The target was ribonuclease P protein component 4 from Methanolacinia.

Target sequence: MAPRRNKNTERKIAEERIERLFEAAHTVYEKDPSLSGRYVILAIKIAMKYRVKIPDRYRHSYCRKCFSFFSPGNNTRTRINSGKVTLTCTNCGYIRRYPIKERR

Starting minibinder sequence: NDDDEEREELYEMAESLIRSAEALIKSGNASSMIAFLRAFADILEELFDFTEETDDDDELLLEFLDAFFDVEIRFASKFAEDSKK

In silico complex, binder last:
């Protein structure tokens, strides 16, 4: 029986697994969009289990309501309105709004 | 007991699936590879639920994820080749 790893080691491994799950979700999306969403849900569950953060580059890669992986141009609609970007998930209709950042 | 039997069954199913991956990769059949990945996702989801109920099996989940990714990466390369045709 292998000894239990310490918590720092487990969290580092979990971070790597989460990253690869998002990459897998991207890879399989065109063949099976629902399987892609299952990978996203699993990555989020692992992040919660091991108390690790989803990397910033993936935070906008899925719908926060239905957890569909976002494939640009396929299941998202983007509009610019009144200085904000509106992102709509076409799978469930969930809408998120982001301000357009202009540096001074 | 029932938890030990469920753990062993999940482990044996995952190992059997991993062993079959080599032939699936060589076949290049996209439908078979997607069905394989669905079955693996089923096992991973059940294993996650199992590890939520028992603290002693946290490493089992991470180990199966590693094996899963070795297969998924090889399938992904095959998918990319096929989609260019």
């Amino acid at each position: 029986m292998a000894p239990r790893r310490n918590k720092n080691t487990e969290r580092k491994i979990a971070e790597e697994r989460i990253e690869r799950l998002f990459e897998a979700a991207h890879t399989v999306y065109e063949k099976d969009p629902s399987l892609s969403g299952r990978y996203v849900i699993l990555a989020i569950k692992i992040a919660m289990k091991y108390r690790v953060k989803i990397p910033d580059r993936y935070r906008h890669s899925y719908c926060r309501k239905c957890f569909s992986f976002f494939s640009p141009g396929n299941n998202t609609r983007t509009r610019i309105n009144s200085g904000k970007v509106t992102l709509t998930c076409t799978n469930c209709g969930y809408i998120r709004r982001y301000p357009i950042k202009e540096r001074r | 007991n029932d938890d030990d039997e469920e753990r062993e069954e999940l482990y044996e199913m995952a190992e059997s699936l991993i062993r079959s991956a080599e032939a699936l990769i060589k076949s290049g059949n996209a439908s078979s590879m997607i069905a394989f990945l669905r079955a693996f996702a089923d096992i991973l989801e059940e294993l996650f639920d199992f590890t939520e109920e028992t603290d002693d099996d946290d490493e089992l989940l991470l180990e199966f994820l590693d094996a899963f990714f070795d297969v998924e990466i090889r399938f992904a390369s095959k998918f990319a080749e096929d989609s260019k045709k």

All structures and outcomes here were computed predictions, and none was tested by experiment.

Basically, F48N+F69Y pushed predicted binding downward from the starting design. Binder F48, on helix 2, had rested against target L42, K45, I46 and K49, and binder F69, on helix 3, against target R17, R20 and L21. The new design had no reliable placement on the target. Both replacements added polarity where nonpolar packing was probably useful.

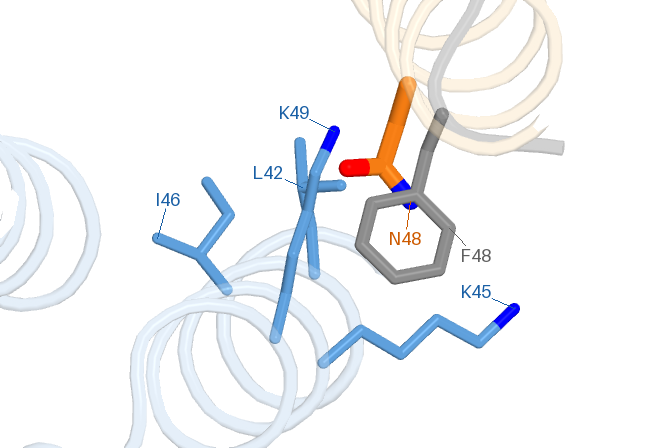
Binder F48N beside target L42, K45, I46 and K49, with the old side chain gray, the new one orange and target residues blue. In every panel, a dashed line is a polar contact in that particular model; some don't hold up in repeat predictions, and the text doesn't count them.

Given F48K+D58V, the binder was predicted to bind far worse. Lysine put a positive charge where the ring had met target K45 and K49, while valine removed the acid that had formed a salt bridge with target K49. No dependable complex emerged, so charge repulsion remained an inference.

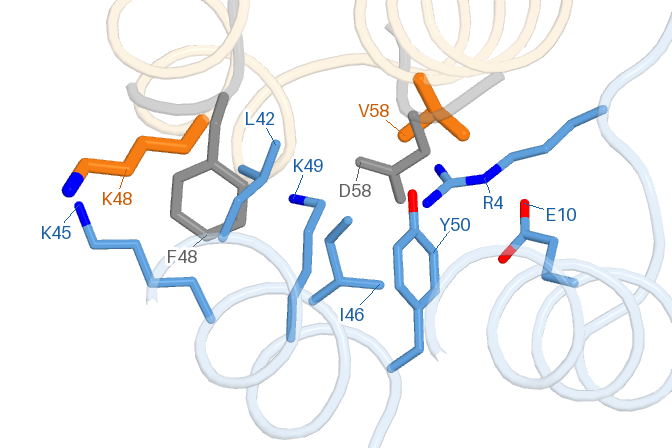
Binder F48K+D58V laid onto the earlier design's pose, near target E10, K45, K49 and Y50.

The annotation for E45S+E59R+E72Y was much weaker predicted binding. Binder E45 had formed a salt bridge with target R38, while binder E59 and E72 had touched target R5 and A24, respectively. Losing the bridge may have mattered, but the new arrangement was too uncertain to tell.

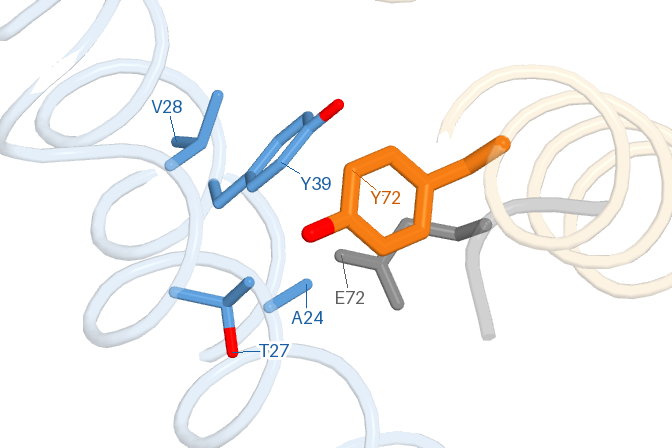
Binder E72Y with target A24, T27, V28 and Y39.

In summary, E59Y+F69L+E72L left predicted binding about the same. Binder L69 kept the contacts with target R17, R20 and L21, suggesting that a ring was not essential there. Binder Y59 met target P3, and binder L72 kept target A24 and reached target Y39, which binder F68 let go. The starting sequence remained the best design so far.

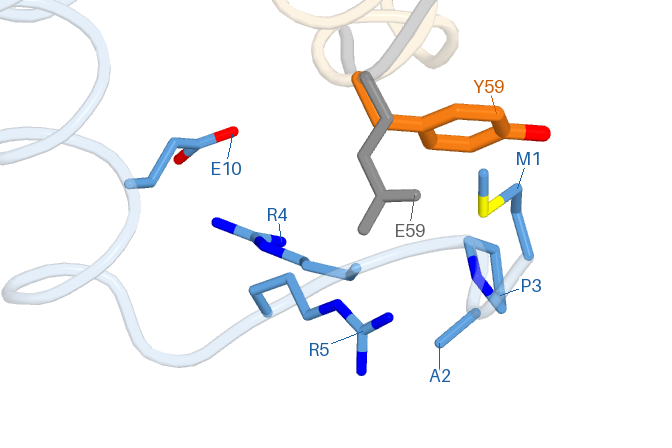
Binder E59Y with target P3, R4, R5 and E10.

A look at A41P+E52P+F68L+F79R gave a predicted call of sharply reduced binding. Proline at binder position 41 may have distorted helix 2, and E52P removed the loop's salt bridge to target K49. The binder also gave up rings that had touched target Y39 and K31, and it could not be placed with confidence.

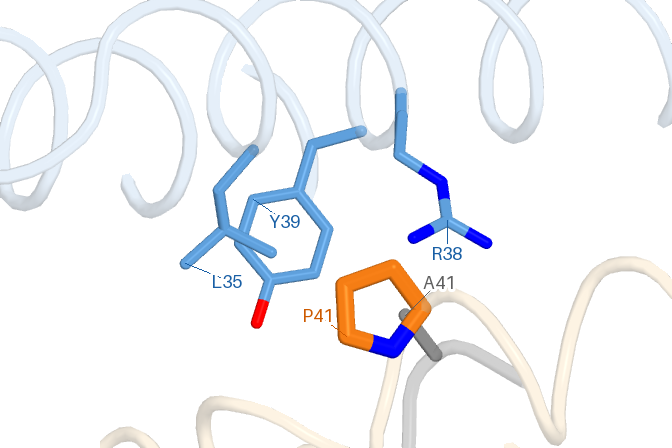
Binder A41P with target L35, R38 and Y39.

Basically, F48H+D55E+D58T pushed predicted binding far downward. No clear binding mode remained. Binder D55 had lacked a steady partner, so suspicion fell on the more polar ring facing target L42 and I46, and on the loss of binder D58's charge beside target K49.

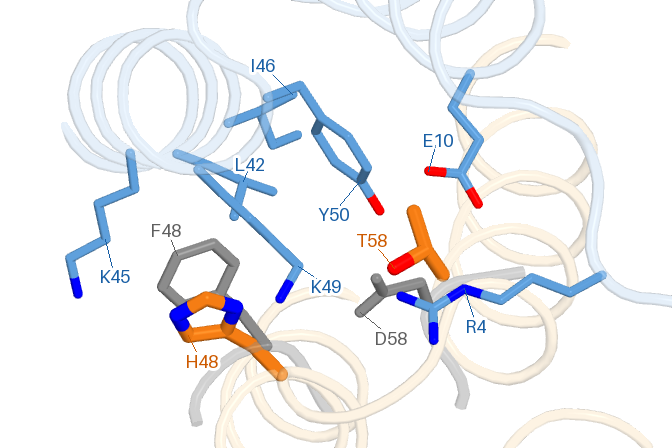
Binder F48H+D58T laid onto the earlier design's pose, near target L42, I46, K49 and Y50.

With R38Y+E59R, the binder was expected to bind better. Binder R38 had formed a salt bridge with target D32 and touched target L35. Tyrosine lay against target D32, S34, L35 and R38, with hydrogen bonds to D32 and the L35 backbone. A neutral ring plausibly suited the neighborhood of a target arginine better than another positive charge did. Binder R59 only grazed the target, though the replacement removed an acid near target E10. Both replacements were carried forward in the best design so far.

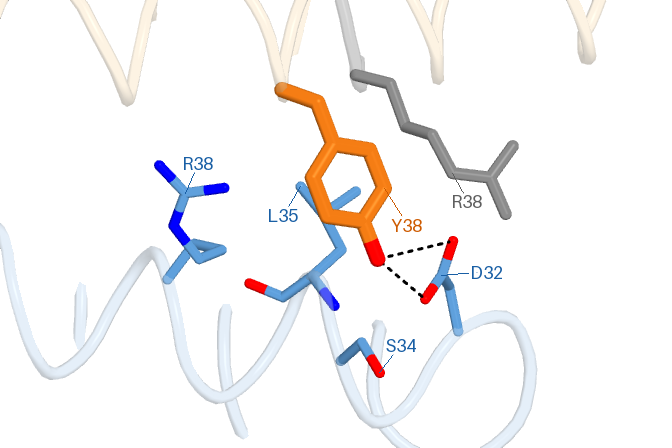
Binder R38Y with target D32, S34, L35 and R38.

The annotation for L44I+E45K+E53A was far worse predicted binding. Binder L44 had touched target L42, and binder E53 had only brushed target K49. The likeliest problem was the charge reversal at binder E45, which had paired with target R38 and lain against target K45, but no trustworthy structure was available to confirm it.

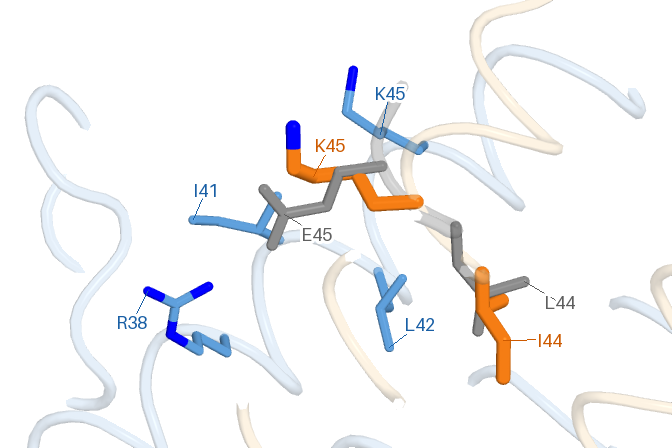
Binder L44I+E45K with target R38, I41, L42 and K45.

For F48W+E53L+D55E, the direction of predicted binding was steeply downward. Binder E53 and D55 had made only marginal contacts, whereas binder F48 had sat among target L42, K45, I46 and K49. Tryptophan may have been too bulky there, although the new interface was unresolved.

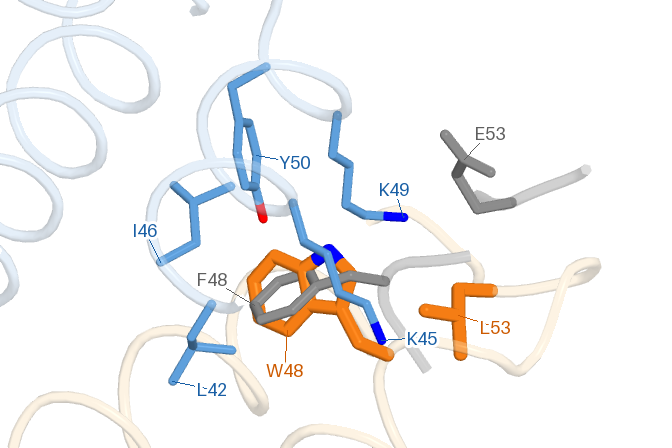
Binder F48W+E53L with target L42, K45, I46, K49 and Y50.

The predicted call on Y38P+E45P+F69Y was greatly reduced binding. The design removed the side chains bonded to target D32 and R38, put two prolines in helix 2, and added a hydroxyl near target L21. Proline cannot donate the backbone hydrogen bond that a helix uses, which may explain why no convincing complex formed.

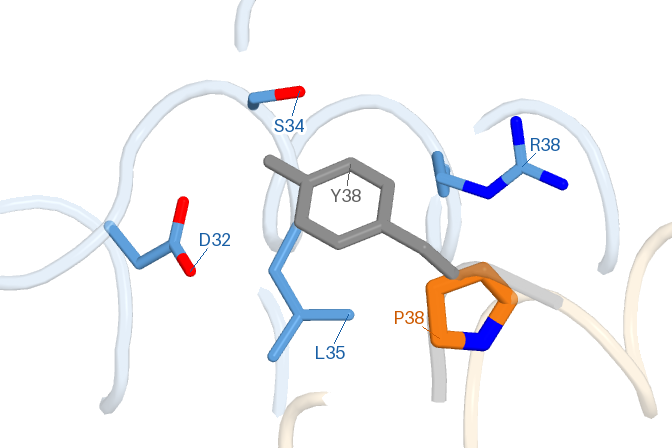
Binder Y38P with target D32, S34, L35 and R38.

Basically, L62F+I73Y+A76V pushed predicted binding upward. Binder F62 kept leucine's contacts with target I13 and Y50 and exchanged target E10 for A14 and R17. Binder V76 reached target V28, while binder Y73 had no lasting partner. Fuller nonpolar packing along helix 3 was a plausible reason, and all three replacements entered the best design so far.

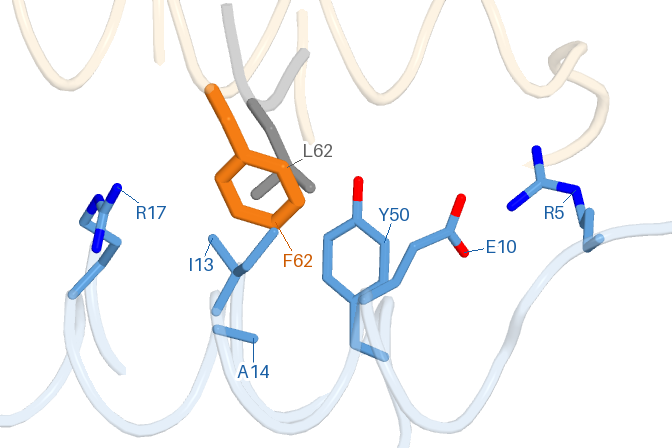
Binder L62F with target I13, A14, R17 and Y50.

Given Y38R+E53S+D58T+F79Y, the binder was expected to bind much worse. Arginine restored the salt bridge to target D32 but lost tyrosine's broader packing. Binder S53 and T58 gave up salt bridges to target K49 and R5, respectively, and binder Y79 lost touch with target K31. Any of these losses could have contributed.

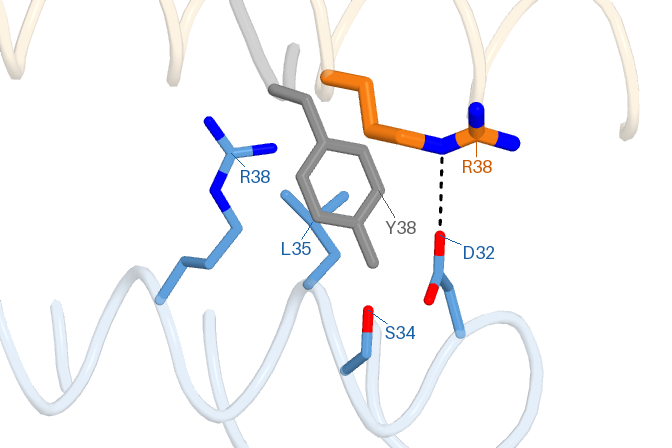
Binder Y38R with target D32, S34, L35 and R38.

Y38W+A41K+F48D+D58I was annotated as far worse for predicted binding. It removed the hydroxyl near target D32, placed lysine near target R38, put an acid against target L42 and I46, and removed the acid paired with target R5. The binder's position became too uncertain to read new contacts.

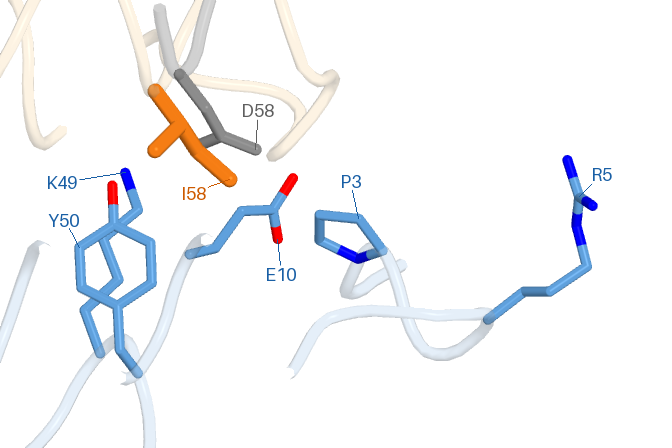
Binder D58I with target R5, E10, K49 and Y50.

In summary, Y38H+L44V+L65Y+F79Y sent predicted binding sharply downward. Binder H38 hydrogen-bonded to target D32 and R38 but packed less broadly than tyrosine. Binder V44 and Y79 kept their partners, and binder Y65 added target I46. Meanwhile binder F48 lost target L42 and Y50, perhaps displaced by the larger residue at position 65.

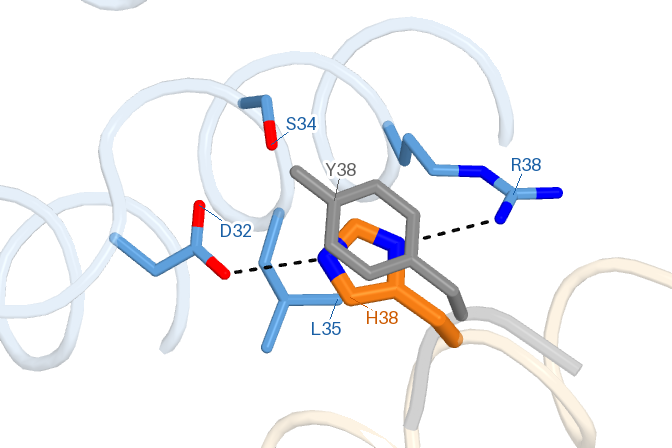
Binder Y38H with target D32, S34, L35 and R38.

A look at L65A+D66S+F68H+V76T returned a prediction of much weaker binding. Binder L65 and D66 had engaged target R17, binder F68 target Y39, and binder V76 target V28. Smaller or more polar side chains probably eroded the packing of helix 3, and no settled arrangement was found.

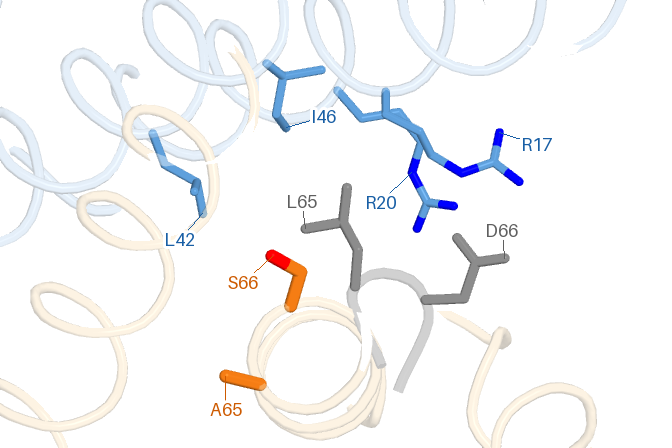
Binder L65A+D66S laid onto the earlier design's pose, near target R17, R20, L42 and I46.

With E22K+Y38R+D58S+F79Y, the binder was predicted to bind far worse. Arginine again covered less of the target than tyrosine had, and binder S58 lost aspartate's contacts with target R5, E10 and Y50. Binder K22 had no steady partner, and a new hydrogen bond from binder Y79 to target E30 evidently did not compensate.

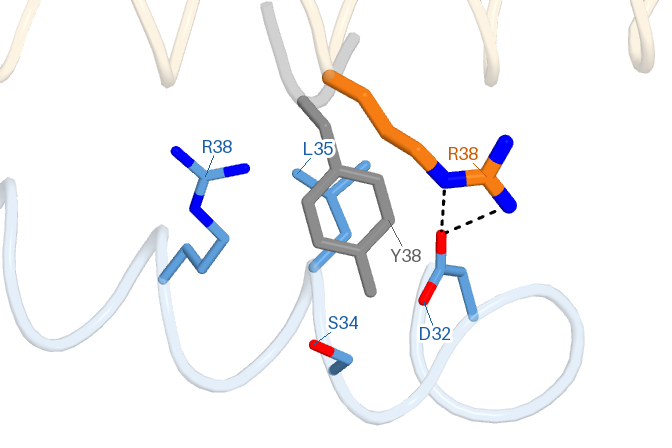
Binder Y38R beside target D32, S34, L35 and R38.

The annotation for K26A+L65F was a large drop in predicted binding. Binder position 26 had no stable target contact before or after. Binder F65 gained target I46, but binder F48 lost target L42 and Y50 while gaining K45, as it had alongside L65Y. The repeat suggested that a ring at position 65 crowded binder F48, although an effect of K26A could not be excluded.

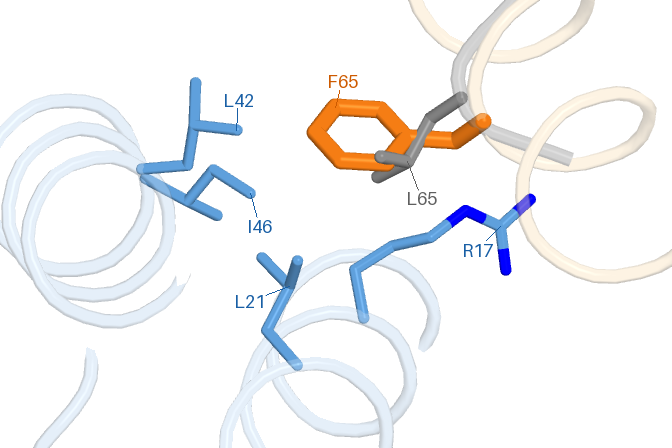
Binder L65F with target R17, L21, L42 and I46.

For A41I+E46Q+D66S+E72H, the direction of predicted binding was upward. Binder I41 pressed against target R38 and Y39, where alanine had scarcely reached R38. Binder S66 held target R17 by a hydrogen bond instead of a salt bridge, binder H72 preserved the hydrogen bond and packing with target Y39, and binder Q46 had no consistent contact. Isoleucine may have filled spare room, but its effect was not isolated. All four replacements were kept.

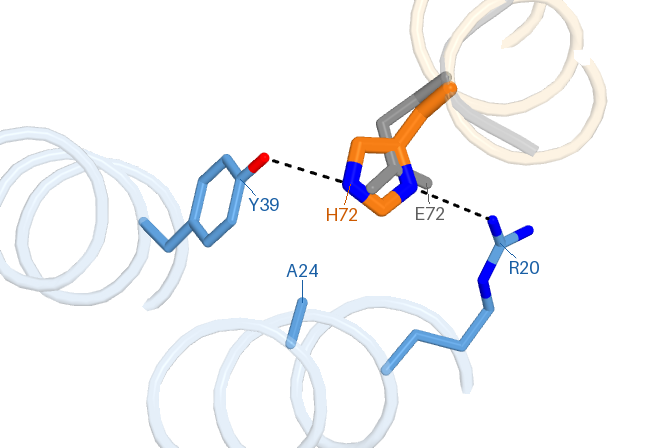
Binder E72H with target R20, A24 and Y39, the old binder laid onto the new pose.

The best design overall combined R38Y+E59R, L62F+I73Y+A76V and A41I+E46Q+D66S+E72H. It was predicted to bind far better than the start, with a confidently modelled interface.

Final sequence: NDDDEEREELYEMAESLIRSAEALIKSGNASSMIAFLYAFIDILEQLFDFTEETDDDDRLLFEFLSAFFDVHYRFVSKFAEDSKK

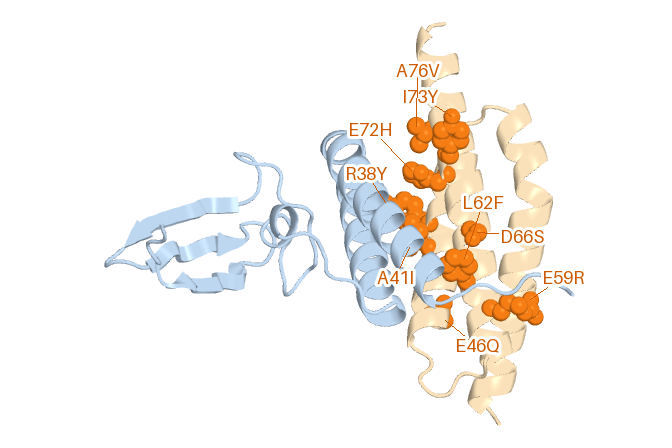
The final complex, with the target pale blue, the binder pale orange and side chains that differ from the start as orange spheres.

The predictions favored nonpolar packing from binder helices 2 and 3, bordered by acids. Binder F48 and L65 covered the target patch around L42, I46 and Y50, binder F68 met target L42, and binder F62 met target I13 and Y50. Binder F69 lay against target R17, R20 and L21, where leucine also appeared tolerable. The favored designs had tyrosine at binder position 38 for packing and hydrogen bonds around target D32, and the best had isoleucine at 41 and histidine at 72 beside target Y39. Among the binder's acids, D42 and E45 paired with target R38, D49 with target K45, and E53 and D58 with target K49.

The predictions disfavored designs with a polar, charged or bulkier replacement for binder F48, a ring at position 65, proline in helix 2, or the loss of Y38, E45 or D58. Each of these lessons came from replacements made in groups, and context mattered: E59R and D66S each appeared in both a much worse design and an improved one.